Reading a minibinder's interface with a RelE/StbE family toxin

The surface this binder covers is a patch of strands, partly hydrophobic and partly charged, flanked by a loop and by a helix rich in lysine and arginine. It belongs to a bacterial addiction module toxin of the RelE/StbE family. Every structure and outcome here is computed, not measured.

Target sequence: MAWTIDYSERALKSLKKMDKQNAKRILDFLEQRIAILDDPRTSGKPLKGDLGIFWRYRVGDYRVLCEIQDSKLVILTALIGHRKEIYE

Starting binder, 65 residues: HNLERGVTEEDVELFRDNVYLLRRDLKQEPGNERTRASFLKYKAVFEDMEAMLARIQAEEAAQNQ

Backbone model:
């Protein structure tokens, strides 16, 4: 069964503020690549610990934090952030 | 804890920035219970991540003695 991608209010606000091309890249990544995986944990990295529900992905210069809700087959996109510029 | 799954300073900064934004969202809509729940949840995750990073750094310093 395919995963359903859901979006928090905070994540939606982030998507509305970013450039449309970057927002589309993030949406396509989640809905066309992650949602069709049998196990979304085969991509990205765990955030912490053996709890394993927080998973992070990188899309260009953005980091996307998801909560994987196995019992509901939902991947909640919780937070999105731009990689901060590091002084050279 | 599991150092292979490591918490980085960049990860902590991501959560710090978004917890700040969630606090601002809540200030703009004080009665929004979904935003309040998100703020409290991710603030707790952020604080756990800060503690984990500090412990990892202390363990690395101890191992170099």

The binder meets the target with two helices. At the start, its Phe15 and Tyr42 rest on a hydrophobic patch that includes the target's Leu65 and Leu79, with charged pairs around the edges. Each design makes one mutation in the incumbent, the best binder so far, and is compared with it.

Design 1. Is there any binding benefit from Leu14 to Gln, in the first helix? Result: None. It is a large predicted liability. Leucine lies against the target's Gly81, whereas the glutamine variant cannot be placed reliably on the target. A polar amide may be a poor substitute for that hydrophobic contact.

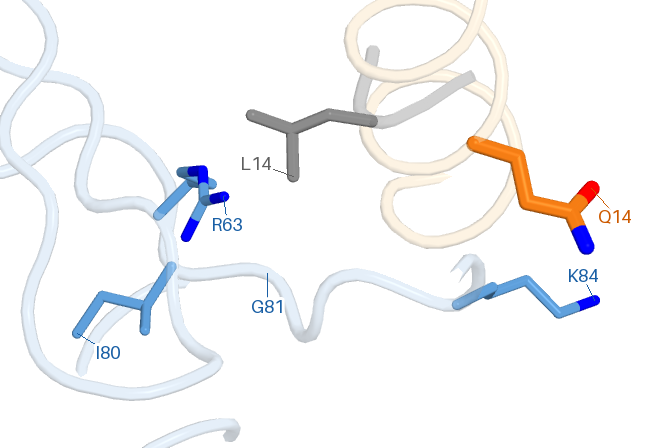
Leu14 to Gln near the target's Arg63 and Gly81, with the old side chain gray, the new one orange and target residues blue. Each close-up shows one of several predicted models, with close polar atoms joined by dashes; only those that persist from model to model count as bonds in the text.

Design 2. Is Arg34 to His, in the second helix, good or bad for binding? Result: Neither, by prediction. Arginine forms a salt bridge with the target's Glu9, which the shorter histidine only grazes. The bridge seems dispensable, perhaps because the binder's Asn32 and Thr35 also hydrogen bond to Glu9. The incumbent keeps Arg34.

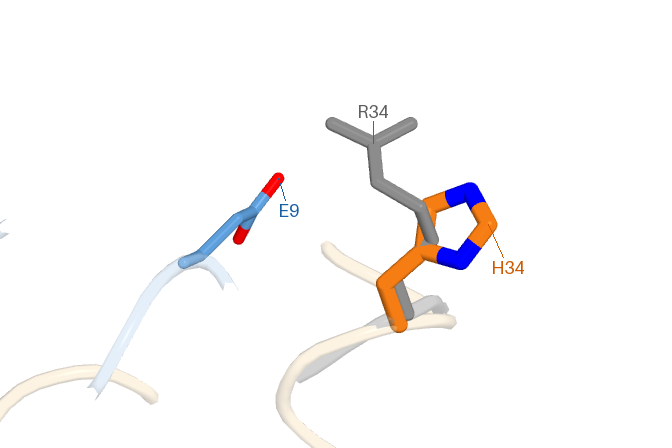
Arg34 to His beside the target's Glu9.

Design 3. Does Asp17 to Lys, in the first helix, help or hurt? Result: It hurts predicted binding. Aspartate has no steady partner, and lysine finds a salt bridge with the target's Glu85. However, the binder's Asn32 and Thr35 lose their hydrogen bonds to the target's Glu9, and such losses may outweigh the new pair.

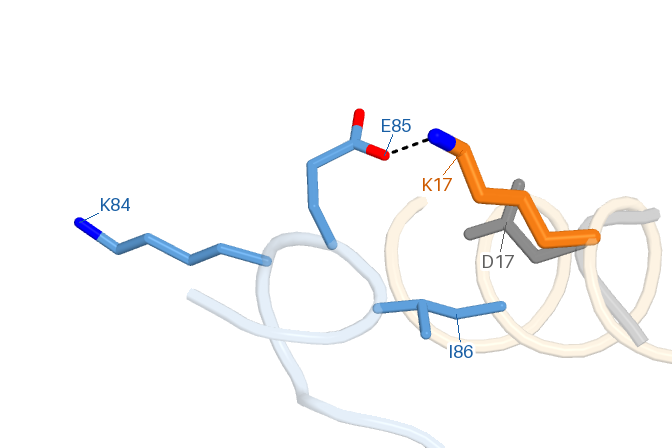
Asp17 to Lys near the target's Lys84, Glu85 and Ile86.

Design 4. Which way does affinity move with Leu21 to Glu, in the first helix? Result: Downward, in the prediction. Both side chains lie against the target's Arg10, but glutamate makes no salt bridge with it. The binder's Phe15 also loses the target's Leu47. The site may favor a hydrophobic partner for arginine's carbon chain over an opposite charge.

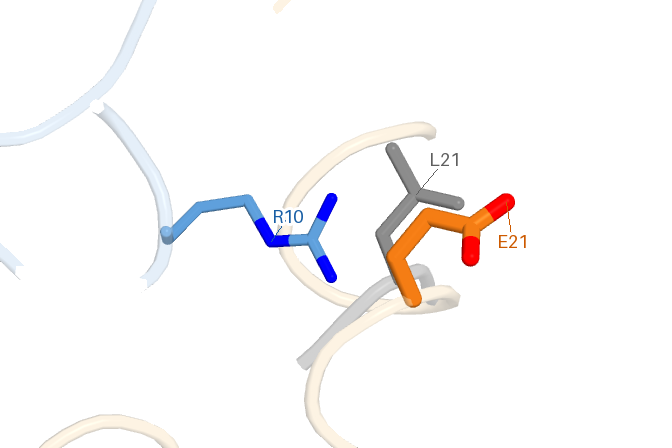
Leu21 to Glu beside the target's Arg10.

Design 5. How does Asp25 to Gln, in the first helix, affect the bound state? Result: The modelled bound state is greatly destabilised. Aspartate forms salt bridges with the target's Arg10 and Lys13. Neutral glutamine cannot, and no dependable binding arrangement emerges. Lost charge, added length or both could be responsible.

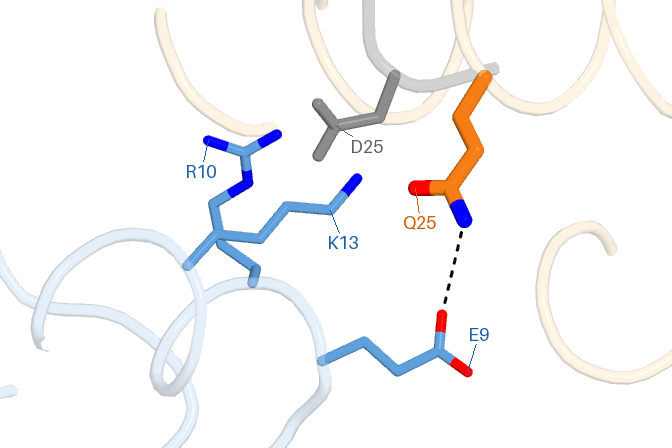
Asp25 to Gln near the target's Glu9, Arg10 and Lys13.

Design 6. What is the impact of Asn18 to Leu, in the first helix, on binding strength? Result: Predicted binding strength increases. Asparagine touches the target's Leu79, while leucine covers Ala78 as well, plausibly a better match for this nonpolar stretch of strand. The binder also shifts: its Leu14 leaves the target's Gly81 and gains Leu47, and its Glu10 pairs with the target's Arg56. The design with Leu18 becomes the incumbent.

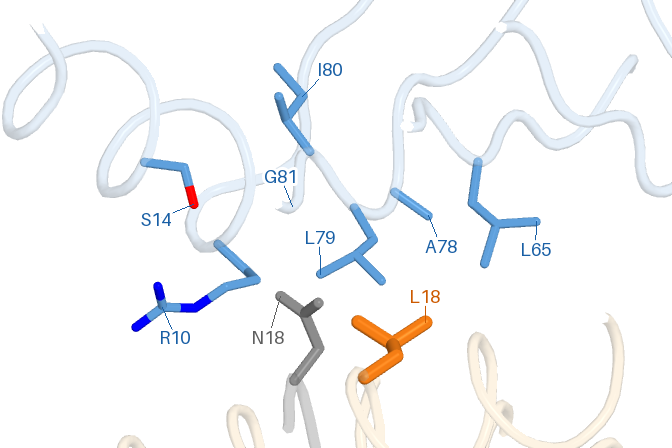
Asn18 to Leu near the target's Leu65, Ala78 and Leu79.

Design 7. Does binding gain anything from Leu21 to Val? Result: No, it is predicted to suffer badly. In this incumbent, leucine touches the target's Arg10 and Tyr87, and the shorter valine keeps only Arg10. The binder's Glu29 also approaches the like-charged Glu9 of the target. Together with the glutamate variant, this suggests that reach matters as well as hydrophobicity.

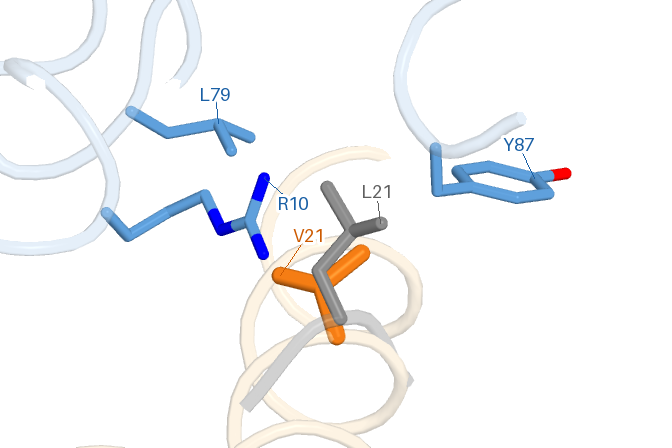
Leu21 to Val near the target's Arg10, Leu79 and Tyr87.

Design 8. Good or bad for binding: Asp11 to Asn, in the first helix? Result: Very good, by prediction. Asparagine keeps aspartate's contact with the target's Leu47 but gives up the salt bridge to Arg56. Meanwhile the binder's N-terminal loop settles onto the target's loop, with backbone hydrogen bonds from binder Asn2 to target Asp50 and from binder Arg5 to target Gly49. These probably explain the gain, although how the mutation encourages them is unclear. Asn11 joins Leu18 in the new incumbent.

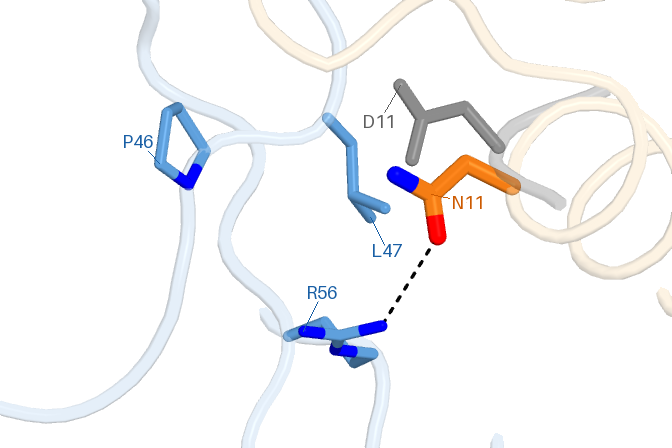
Asp11 to Asn near the target's Pro46, Leu47 and Arg56.

Design 9. Does Leu14 to Asp help or hurt? Result: It hurts computed binding. Leucine now lies against the target's Arg56 and Arg63. Aspartate forms salt bridges with them, but the binder's Glu10 loses its own bridge to Arg63. Since glutamine also fares poorly here, hydrophobic packing seems worth more than polar contacts.

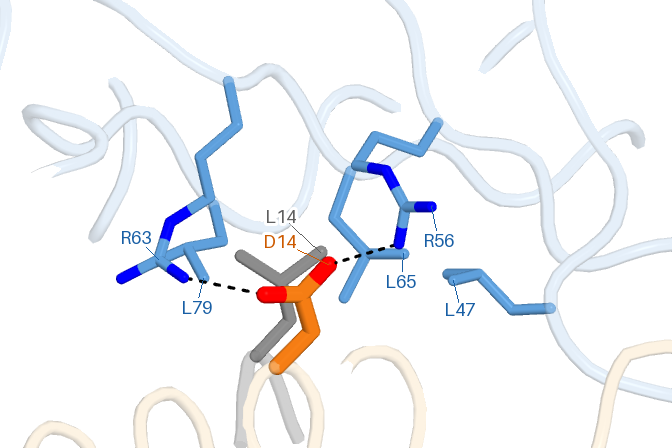
Leu14 to Asp near the target's Leu47, Arg56 and Arg63.

Design 10. In which direction does Asp25 to Glu move affinity? Result: Sharply downward, as modelled. Aspartate pairs with the target's Arg10 and Lys13. Glutamate has the same charge, yet leaves the binder's placement uncertain. Like glutamine, it is one carbon longer than aspartate, so these salt bridges may depend on a short side chain.

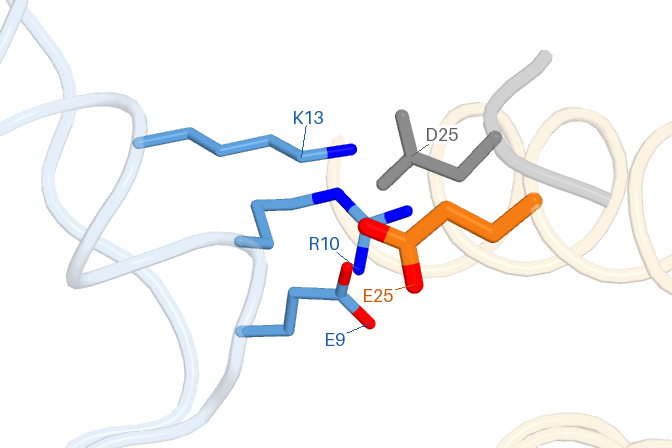
Asp25 to Glu near the target's Glu9, Arg10 and Lys13.

Design 11. What does Leu22 to Phe, in the first helix, do to the bound state? Result: It strongly destabilises the predicted complex. Leucine only brushes the target's Arg10, while phenylalanine presses against Ser8 and Arg10. The binder's Arg34 loses its bridge to the target's Glu9, but Design 2 tolerates that loss. Crowding by the ring is possible, though the contacts do not settle the cause.

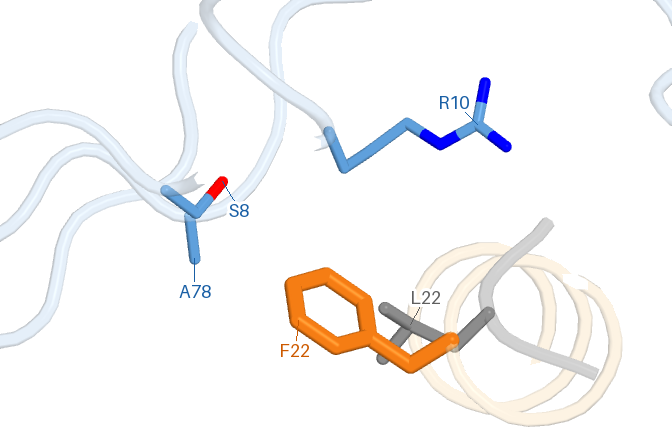
Leu22 to Phe near the target's Ser8, Arg10 and Ala78.

Design 12. How does binding strength respond to Gly6 to Leu, in the N-terminal loop? Result: Predicted binding strength falls steeply. Glycine just skims the target's Pro46 and Leu47, and with leucine no convincing complex is found. Glycine allows backbone angles and close approaches that other residues resist, and this loop may need them.

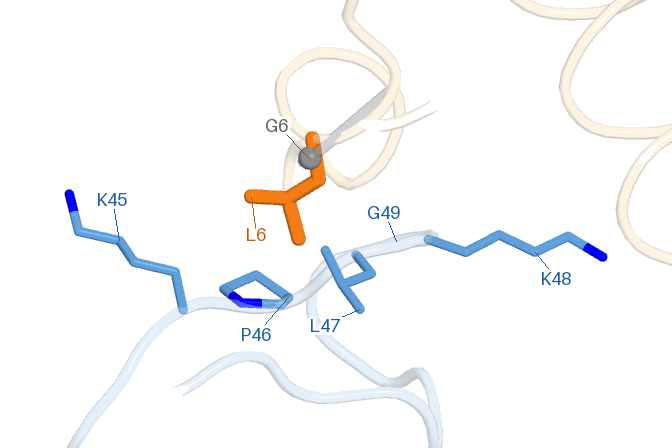
Gly6 to Leu, with the variant laid onto the earlier design's pose, near the target's Pro46, Leu47 and Lys48.

Design 13. Any binding benefit from Glu10 to Trp, in the first helix? Result: None. It is a serious predicted liability. In this incumbent, glutamate forms salt bridges with the target's Arg58 and Arg63. The tryptophan variant has no well-defined position on the target, plausibly because a bulky neutral ring replaces the charge that complements these arginines.

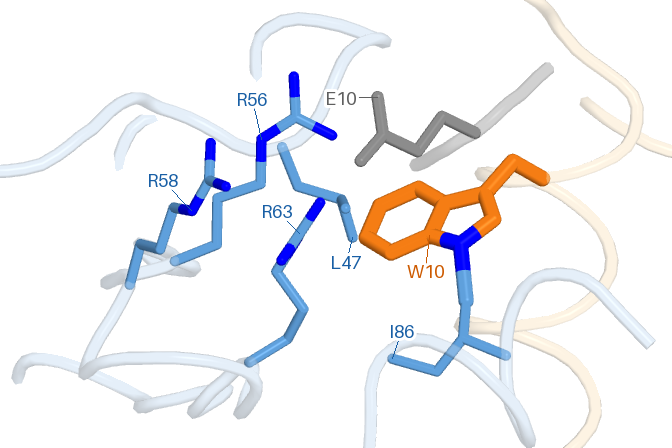
Glu10 to Trp near the target's Arg56, Arg58 and Arg63.

Design 14. Is Asn11 to His good or bad for binding? Result: Very bad, by prediction. Histidine touches the target's Leu47, as asparagine does, but the binder's Asn2 and Arg5 lose their hydrogen bonds to the target's loop. Neither aspartate nor histidine supports those bonds, suggesting that position 11 needs to be both small and neutral.

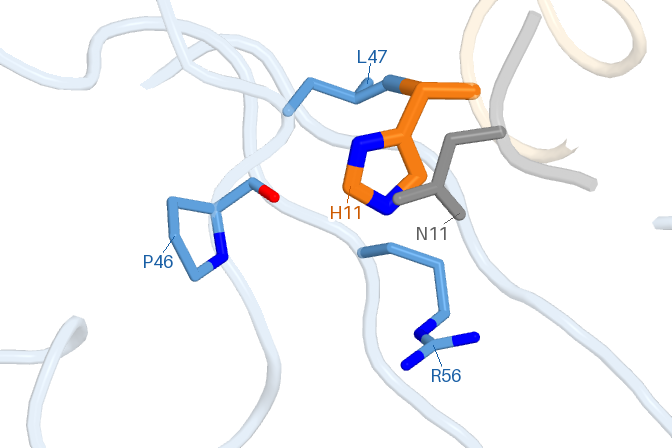
Asn11 to His near the target's Pro46, Leu47 and Arg56.

Design 15. Does Gly6 to Tyr help or hurt? Result: It hurts predicted binding greatly. Tyrosine turns glycine's faint contact with the target's Pro46 into a firm one, but the binder's hydrogen bonds to the target's Gly49 and Asp50 disappear. As with leucine, a large side chain appears incompatible with the way this loop lies.

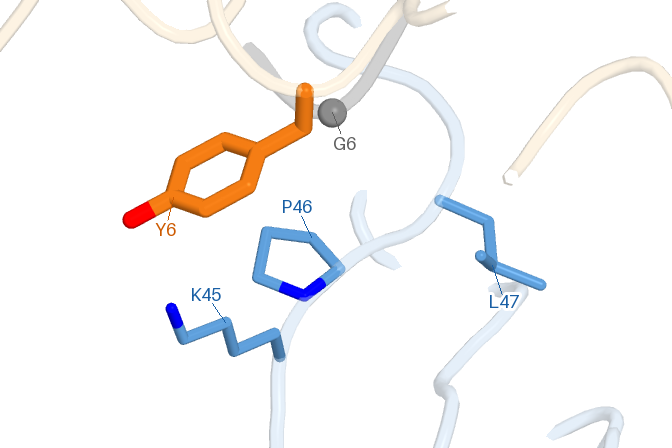
Gly6 to Tyr near the target's Lys45, Pro46 and Leu47.

Design 16. Where does affinity go with Leu21 to Ser? Result: Far downward, in the prediction. Leucine spans the target's Arg10 and Tyr87, while the serine variant yields no trustworthy arrangement. Small and polar, serine lacks both the reach and the hydrophobicity that the glutamate and valine variants suggest are needed.

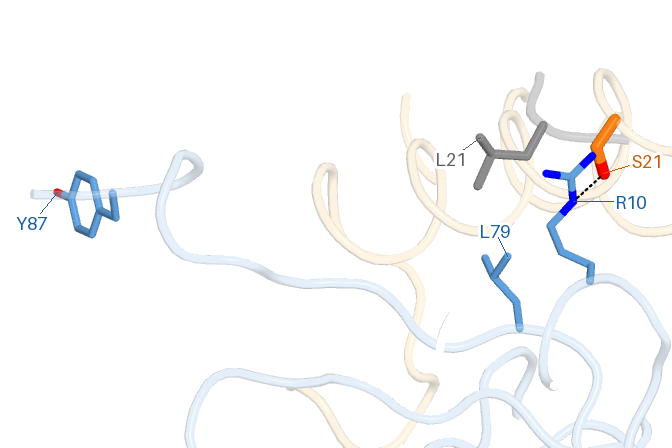
Leu21 to Ser near the target's Arg10, Leu79 and Tyr87.

Design 17. How would you characterise the effect of Asp17 to Tyr on the bound state? Result: The modelled bound state is stabilised. Aspartate by now touches the target's Tyr87. Tyrosine instead lies against the target's Leu79, Glu85 and Ile86 and hydrogen bonds to Glu85. The target's Tyr87 trades the binder's Tyr20 and Leu21 for its Glu10 and Glu13. Lysine also reaches Glu85, in an earlier incumbent, so the ring's broad packing probably makes the difference. Tyr17 is carried forward with Asn11 and Leu18.

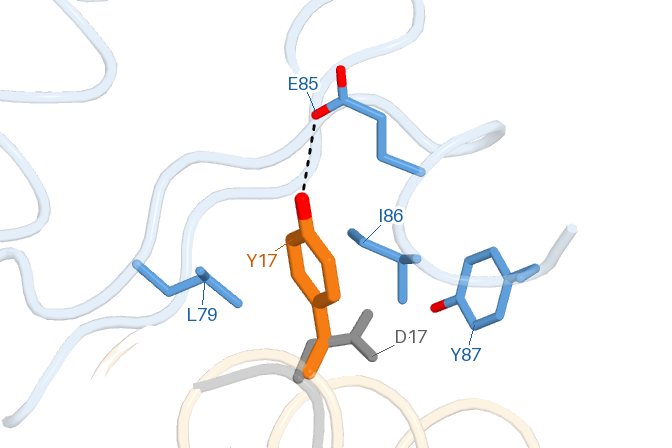
Asp17 to Tyr near the target's Leu79, Glu85, Ile86 and Tyr87.

Design 18. What is the impact of Lys41 to Gln, in the second helix, on binding strength? Result: Predicted binding strength is essentially unaffected. Lysine forms a salt bridge with the target's Glu67, whereas glutamine makes only glancing contact with Phe54 and Glu67. The bridge seems to add little, and the incumbent stands.

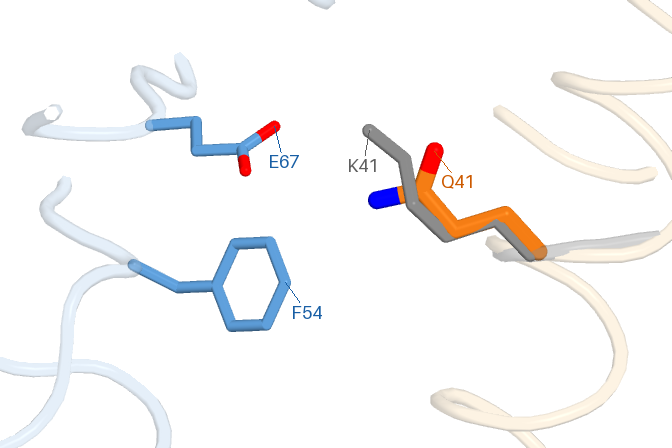
Lys41 to Gln near the target's Phe54 and Glu67.

Design 19. Is there a binding benefit from Lys41 to Tyr? Result: No clear benefit or harm is predicted. Tyrosine replaces the salt bridge to the target's Glu67 with a hydrogen bond and rests on Phe54. The binder's Tyr42 loses its own contact with Phe54, so the changes may cancel. Lys41 stays.

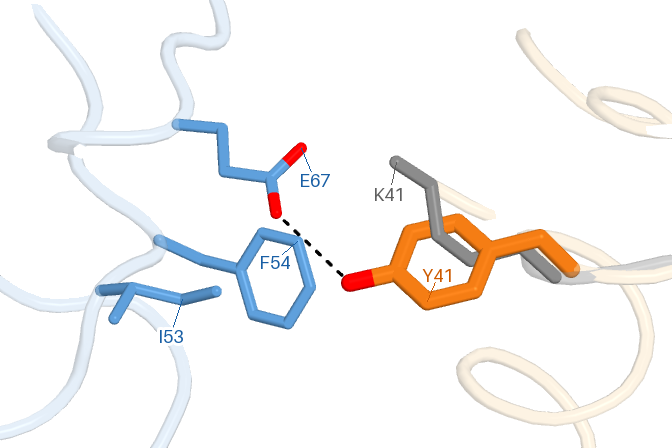
Lys41 to Tyr near the target's Ile53, Phe54 and Glu67.

The best design overall is Design 17, which combines Asp11 to Asn, Asp17 to Tyr and Asn18 to Leu. It is predicted to bind far better than the starting binder, and its interface is modelled with confidence.

Final sequence: HNLERGVTEENVELFRYLVYLLRRDLKQEPGNERTRASFLKYKAVFEDMEAMLARIQAEEAAQNQ

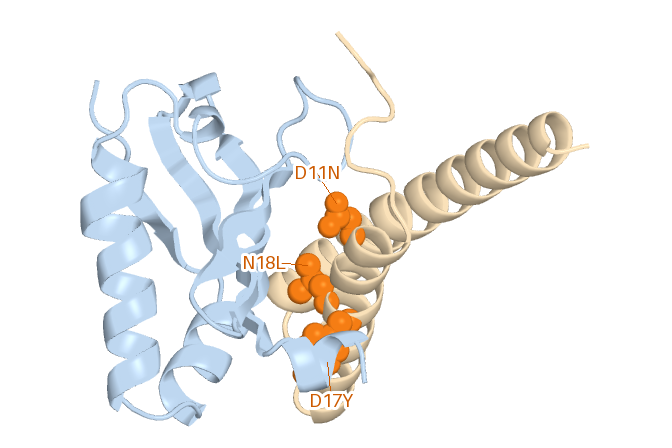
The whole final complex, with the target pale blue, the binder pale orange and side chains that differ from the start as orange spheres.

What does this target want from a binder? The predictions favor a hydrophobic face on the first helix: leucine at 14 against the target's Leu47, Arg56 and Arg63, leucine at 18 on Ala78 and Leu79, leucine at 21 along Arg10, and tyrosine at 17 reaching Leu79, Glu85 and Ile86. The binder's Phe15, Tyr42 and Val45 cover the target's Phe54, though no mutation tests them.

Around that face, the predictions favor glutamate at binder position 10 beside the target's arginines, and specifically aspartate at 25 for the target's Arg10 and Lys13. Glycine at 6 and asparagine at 11 appear to let the binder's N-terminal loop hydrogen bond to the target's Gly49 and Asp50. Binder positions 34 and 41 tolerate the replacements tried.

The predictions disfavor bulk at binder positions 6, 10, 11 and 22, polar residues at 14 and 21, a shorter side chain at 21 and a longer one at 25. They also warn against trusting a new salt bridge on sight: lysine at 17 and aspartate at 14 each gain charge pairing, yet both weaken modelled binding.